# Reshaping a minibinder against PqqD

The target was PqqD, a bacterial peptide chaperone in pyrroloquinoline quinone biosynthesis, and the starting design was a 90-residue minibinder. All structures and binding outcomes here were computed, not measured.

Target sequence: MNRPQRNTAIVWRHEAGRERELLAAQQQGEDISEGGTVILVHQGTMHQLNLLGGEIWLRCDGERSLEQIINELAGEYEVDRGELEQDVRDFVADLEQRGWLIDG

Starting binder: MKEEHRKYVDKLIGILRENLPEMNGPWYGMILLLGKESLIEYYGVPEEEVEEVKEELKEAVKEYIEKHPEEFKKVEVEIEEDVIILRKKR

Folding the sequences together gives this model.
Amino acid sequence: MNRPQRNTAIVWRHEAGRERELLAAQQQGEDISEGGTVILVHQGTMHQLNLLGGEIWLRCDGERSLEQIINELAGEYEVDRGELEQDVRDFVADLEQRGWLIDG
Amino acid sequence: MKEEHRKYVDKLIGILRENLPEMNGPWYGMILLLGKESLIEYYGVPEEEVEEVKEELKEAVKEYIEKHPEEFKKVEVEIEEDVIILRKKR
């Protein structure tokens, strides 16, 4: 997949207020540390992405190559580039297999 | 559990099985929505059967966890009134 693009059939949101609703659901003692604010809704299930997953998803606009996505994230976060590249490629492949990303 | 409700249990357990191995890397968790409107709209549960099916679904998840503990070794599960929350452990 050269320039991954979010499939418009997938409902998603990027909002801090949504996080508060999820935290309320978890009030029985479990922490959602590392939780991001990007939520995908598919077939009555909410799928939560962590911070990195949300940042990848938001950059899947059909205009960026995988290499550009990796470069941008490597420039913004202090992470091992090799691990970052693998995480980006694996995540995009997973979402492509699900049909949630298409080739731009 | 009523036999005619098996299809709803199978759907929920299928969602769990499809998504548990994928709770790695950029994934963090999922929320199974079991509120009245969600069960009617997404599962096709008749309104008058919603409360019974909801309890059957929660029990089915508990039983699945008991039978497959290795699948939840790195996953935390909270079962509440209208949701089941699955989160990756730290």

The binder laid its first strand alongside a target strand, pairing backbones with the target's Met46 and Gln48. In the loop just before it, binder Pro26 hydrogen-bonded to the backbone of target Asn50. Its neighbour Trp27 nestled among the target's His47, Leu49, Phe91, Leu95, Arg98 and Trp100 and hydrogen-bonded to target Asp94.

Each step made substitutions in the reference, the best binder up to that point, and was judged against it.

## Step 1: Pro26 to His, Trp27 to Leu, Ile31 to Phe

Together, these substitutions left predicted affinity about the same. Leu27 kept only target Leu49 from tryptophan's partners, while His26 reached target Gly53 and Asp87, possibly compensating. Phe31 leaned on target Met46 instead of Gln48. The reference stood.

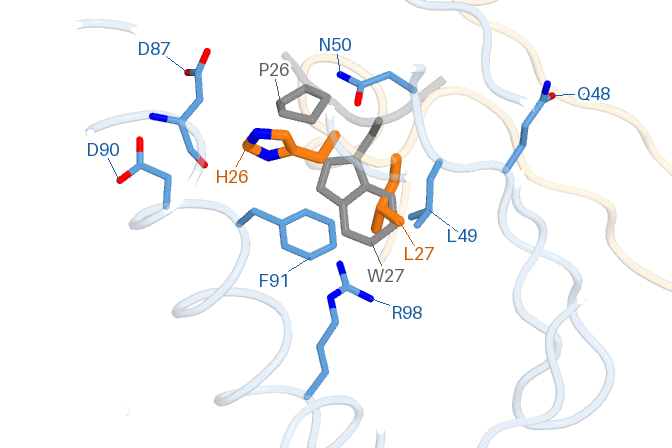
Trp27 to Leu and Pro26 to His near target Leu49 and Phe91, old binder overlaid on the new pose, with old side chains gray, new ones orange and target residues blue. These views use one predicted model apiece and draw its polar contacts as dashes; the discussion ignores those that don't recur across predictions.

## Step 2: Ile15 to Thr

The computed verdict was that this change was inconsequential, and it was not kept. From the binder's first helix, either side chain only grazed target Thr45.

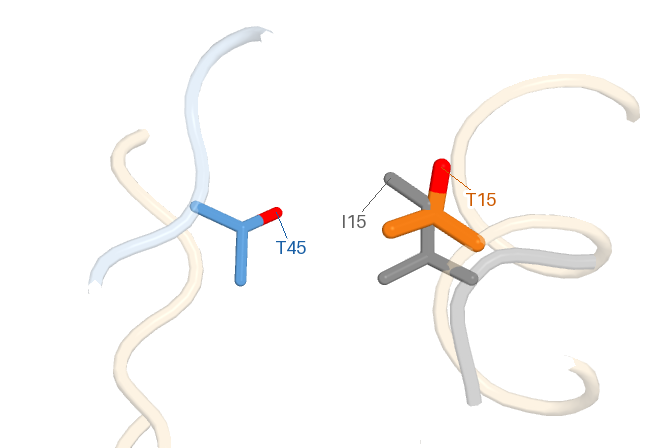
Ile15 to Thr beside target Thr45.

## Step 3: Trp27 to Tyr, Tyr28 to Gln, Lys73 to Glu

Predicted binding was stronger, and this became the reference. Tyr27 covered less of the target than tryptophan but retained Leu49 and Phe91, and hydrogen-bonded to both Asp94 and Arg98. A hydroxyl-tipped ring plausibly suited this greasy patch with its charged rim, though no substitution was isolated. Gln28 still lay against target Glu34 and Asn50, and Glu73 made no lasting contact.

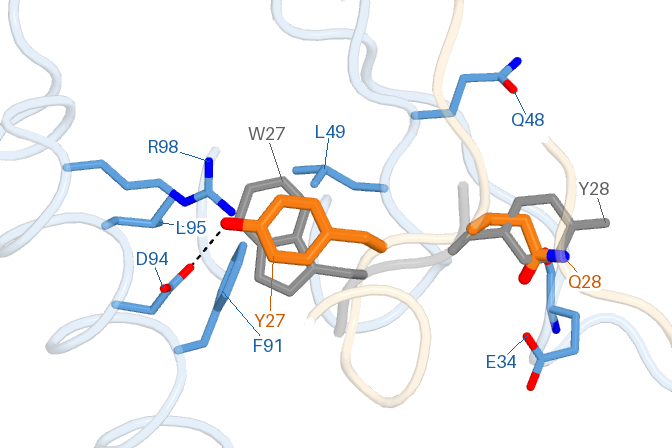
Trp27 to Tyr and Tyr28 to Gln near target Glu34, Phe91, Asp94 and Arg98.

## Step 4: Asn19 to Asp, Met30 to Phe, Lys88 to Arg

The prediction for this trio was a loss. In the first helix, Asp19 turned a hydrogen bond with target Arg98 into a salt bridge. Phe30 kept methionine's target partners, Thr45 and His47, and Arg88 merely brushed target Glu34. These contacts did not explain the decline.

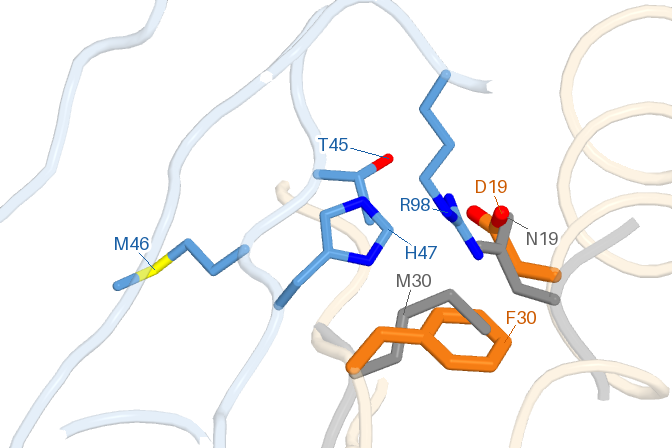
Met30 to Phe and Asn19 to Asp near target Thr45, His47 and Arg98.

## Step 5: Ile15 to Trp, Asn19 to Trp, Tyr42 to Gln

These substitutions severely compromised predicted affinity, and the binder could not be placed reliably. Previously, Asn19 had bonded to target Arg98 and Tyr42 had rested on target Gln43 and Gly44. Crowding by the tryptophans or loss of that ring might have been responsible.

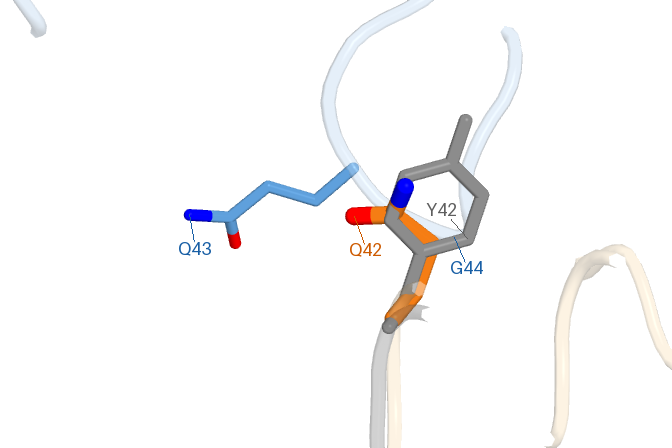
Tyr42 to Gln with target Gln43 and Gly44.

## Step 6: Glu22 to Ser, Ser38 to Asn, Tyr42 to Phe

This combination was computed to be beneficial and became the reference. Ser22 removed a negative charge near target Asp94 and hydrogen-bonded to target Arg98, so eased repulsion may have contributed. In the binder's second helix, Phe42 stayed against target Gly44, which Asn38 only skimmed.

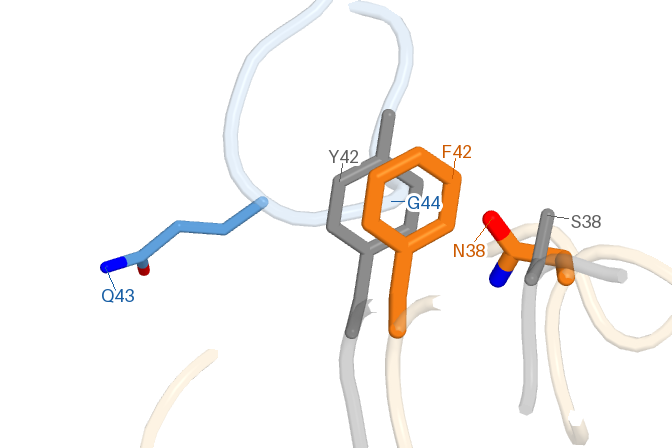
Tyr42 to Phe and Ser38 to Asn near target Gln43 and Gly44.

## Step 7: Asn38 to Ser

Modelled binding after this reversal was about the same. The faint contact with target Gly44 vanished, suggesting that the preceding gain came from Ser22, Phe42 or both. The reference kept Asn38.

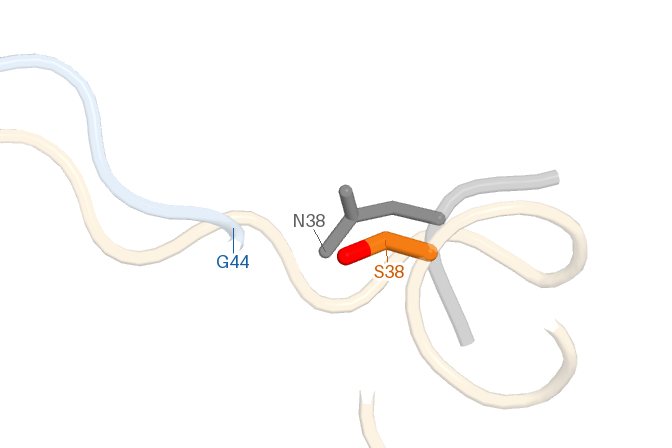
Asn38 to Ser near target Gly44.

## Step 8: Ile15 to Val, Asn19 to Asp, Leu33 to Ile

The predicted binding call was a large loss, which the contacts did not account for. Val15 remained peripheral, Ile33 preserved leucine's contacts with target Gly44 and Met46, and Asp19 formed a salt bridge with target Arg98 and a hydrogen bond with target His47. Asp19 also featured in step 4's loss, so stripping water from its charge may have cost more than the bridge repaid.

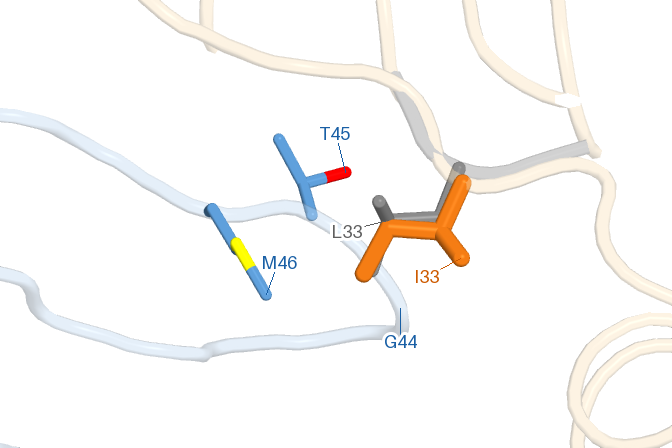
Leu33 to Ile beside target Gly44, Thr45 and Met46.

## Step 9: Tyr27 to Glu

Introduced alone, this substitution sharply reduced expected affinity. Glutamate bonded to the target's His47 and Arg98 but gave up Leu49, Phe91 and the hydrogen bond to Asp94. A salt bridge apparently could not replace the ring's fit.

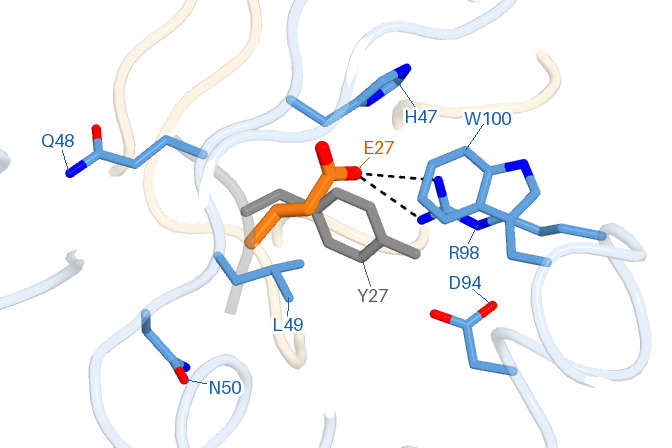
Tyr27 to Glu among target His47, Leu49, Asp94 and Arg98.

## Step 10: Tyr27 to Ile

The modelled verdict was strongly detrimental. Isoleucine only grazed target Leu49 and lost target Phe91 and Asp94. Being hydrophobic seemed insufficient for a short, branched side chain with no hydroxyl.

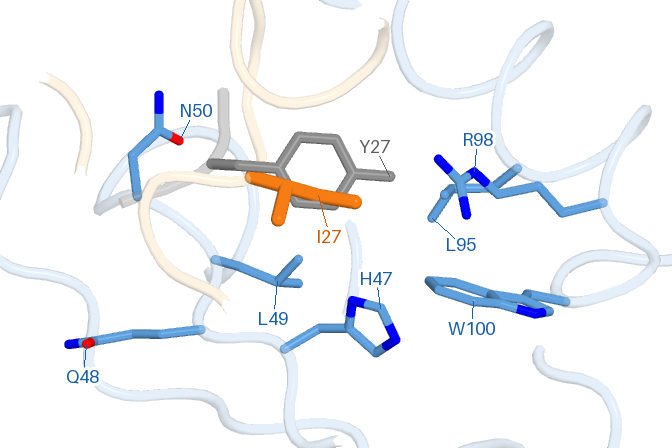
Tyr27 to Ile near target His47, Leu49 and Arg98.

## Step 11: Ile15 to His, Met30 to Thr, Leu33 to Ser

Binding was predicted to be weaker. His15 gained a hydrogen bond to target Thr45, but Thr30 scarcely reached the target strand, and Ser33 kept only its backbone bond to target Gly44. Binder Asn19 also let go of target His47 and Arg98. Small polar side chains probably left the paired strands poorly covered.

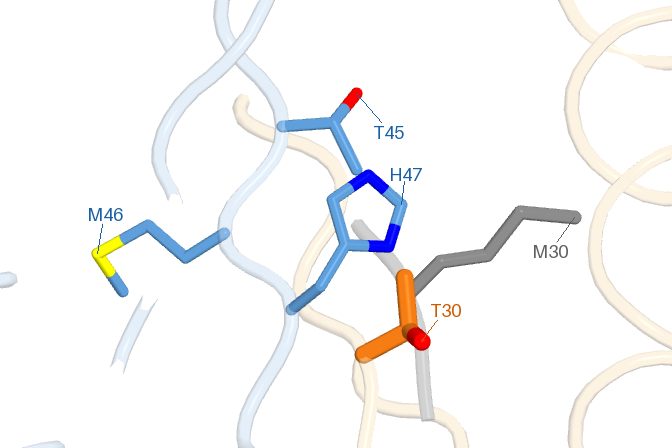
Met30 to Thr opposite target Thr45, Met46 and His47.

## Step 12: Met30 to Phe

The computed call was a gain, and Phe30 joined the reference. It lay on target Thr45 and His47 as methionine had, perhaps fitting better as a flat, rigid ring. The gain came even though binder Asn19 lost contact with target His47 and binder Ser22 lost its bond to target Arg98. This pointed to the other substitutions behind step 4's loss, although the background had since changed.

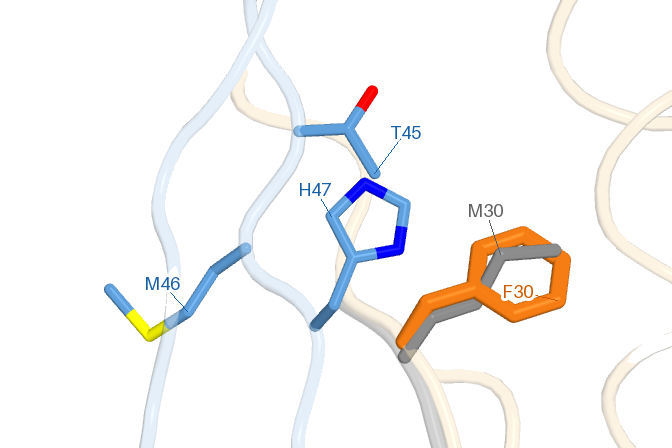
Met30 to Phe opposite target Thr45, Met46 and His47.

## Step 13: Tyr27 to Thr

This substitution badly compromised modelled affinity. Threonine offered a hydroxyl, but apparently too close to the backbone: the hydrogen bonds to target Asp94 and Arg98 disappeared, along with the contact to target Phe91.

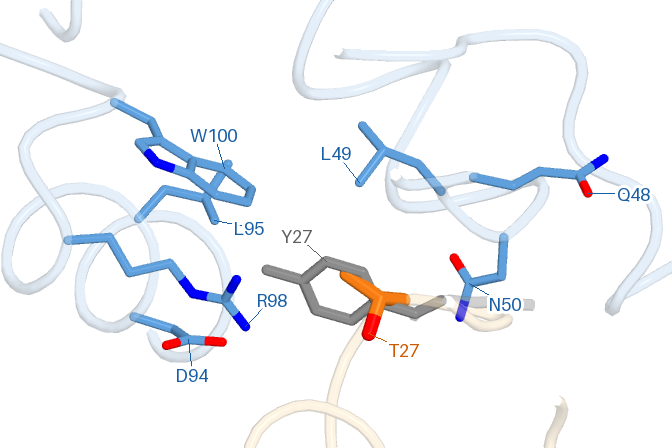
Tyr27 to Thr near target Leu49, Asp94 and Arg98.

## Step 14: Ile15 to Ala, Pro26 to Leu, Tyr27 to Lys

This variant was predicted to be highly detrimental. Ala15 stayed marginal, and Leu26 spread onto the target's Leu52 and Asp87. Lys27 bonded to target His47 but abandoned tyrosine's contacts and put a positive charge beside target Arg98, the likeliest problem.

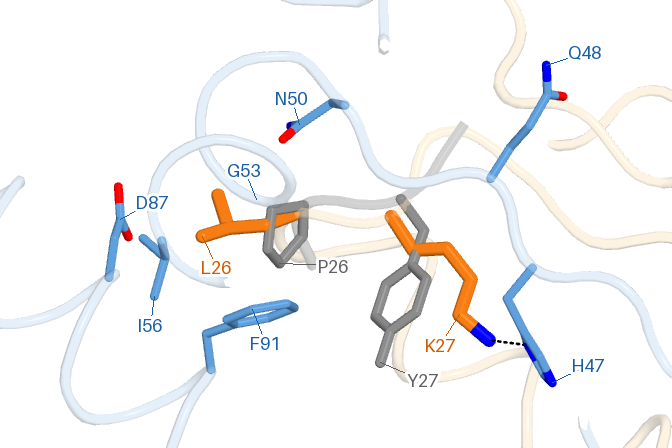
Pro26 to Leu and Tyr27 to Lys near target His47, Asn50, Asp87 and Phe91.

## Step 15: Pro26 to Ala, Ile31 to Asp, Leu33 to Ile

Computed binding was weaker, although each position kept its backbone hydrogen bond. Ala26 lost target Gly53, Asp31 set a charge against the target's nonpolar Met46, and Ile33 added contact with target Thr45. Either of the first two was a plausible cause, though Ile33 had also appeared in step 8's loss.

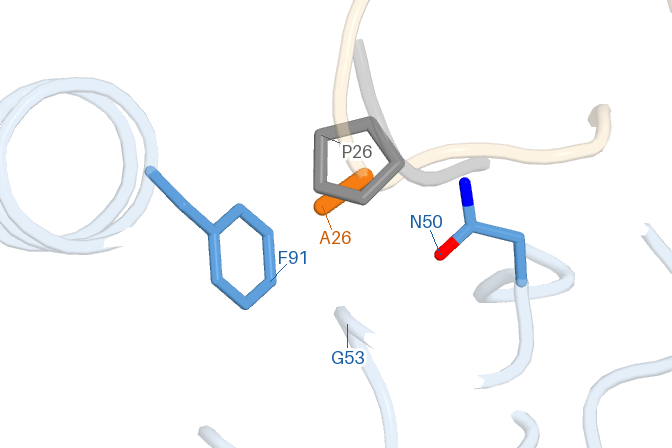
Pro26 to Ala near target Asn50, Gly53 and Phe91.

## Step 16: Gly29 to Pro

The binding prediction was a large loss. A backbone bond to target Gln48 survived, but binder Gln28 no longer rested on target Gln48 and Asn50, and binder Pro26 left target Gly53. Proline's constrained backbone probably distorted the strand.

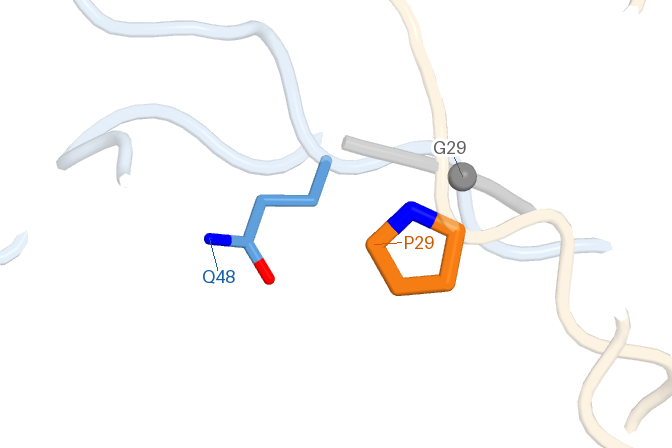
Gly29 to Pro beside target Gln48.

## Step 17: Tyr27 to Lys

On its own, lysine greatly lowered predicted affinity. It lost the target's Leu49, Phe91 and Asp94 and faced the like charge of target Arg98, supporting the suspicion from step 14.

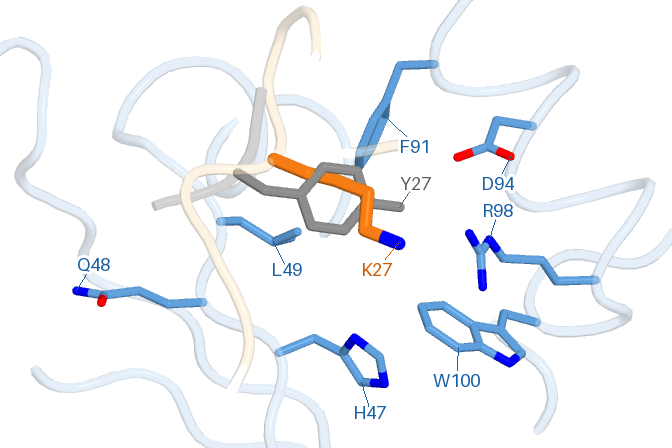
Tyr27 to Lys among target Leu49, Phe91, Asp94 and Arg98.

## Step 18: Gly25 to Thr, Tyr27 to Ser, Ile31 to Trp

The computed verdict was severely detrimental. Thr25 reached target Asp94 and Trp31 added target Gln48, but Ser27 made only glancing contacts and binder Phe30 slipped off target Thr45. Added bulk nearby seemingly could not make up for the missing tyrosine.

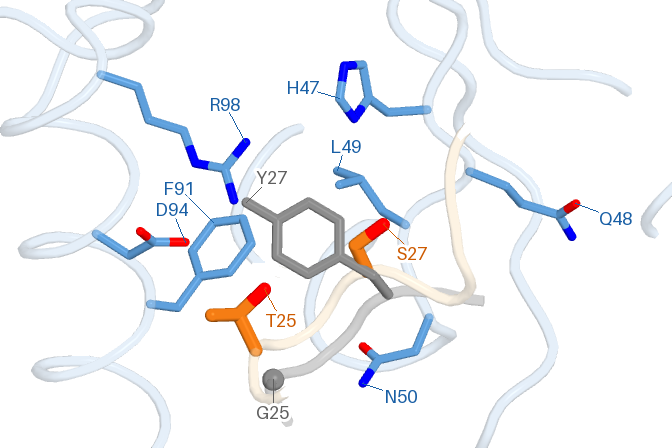
Tyr27 to Ser and Gly25 to Thr near target Leu49, Asn50, Phe91 and Asp94.

## The final design and what PqqD wanted

The best design came from step 12 and was predicted to bind far better than the start, with a confidently modelled interface. It carried Glu22 to Ser, Trp27 to Tyr, Tyr28 to Gln, Met30 to Phe, Ser38 to Asn, Tyr42 to Phe and Lys73 to Glu.

Final binder: MKEEHRKYVDKLIGILRENLPSMNGPYQGFILLLGKENLIEFYGVPEEEVEEVKEELKEAVKEYIEKHPEEFEKVEVEIEEDVIILRKKR

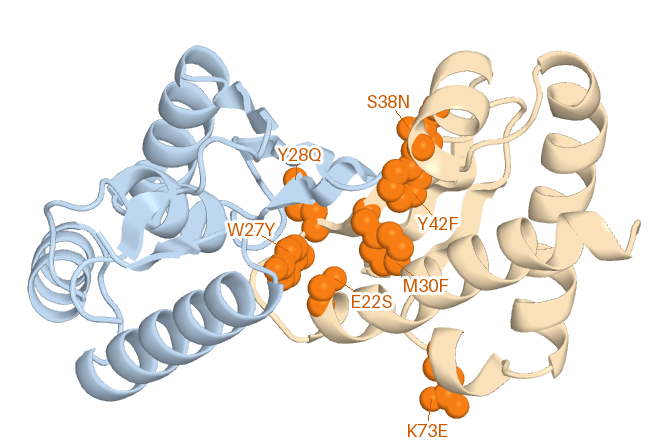
The final complex, with the target pale blue, the binder pale orange and side chains differing from the start as orange spheres.

The predictions favored a binder whose residues 26 to 33 paired backbones with the target from Gly44 to Asn50, anchored by Tyr27. Its ring covered the target's Leu49 and Phe91 while it hydrogen-bonded to Asp94 and Arg98. They also favored binder Phe30 over target Thr45 and His47, with Gly29 left in place. Less direct evidence supported nonpolar side chains at binder positions 31, 33 and 42, and neutral polar ones at 19, 22 and 28.

The clearest things to avoid were proline at binder position 29 and small, charged or beta-branched side chains at 27, where leucine had matched tryptophan only alongside other changes. Salt bridges to target Arg98 looked attractive, but every variant that gained one was predicted to bind worse.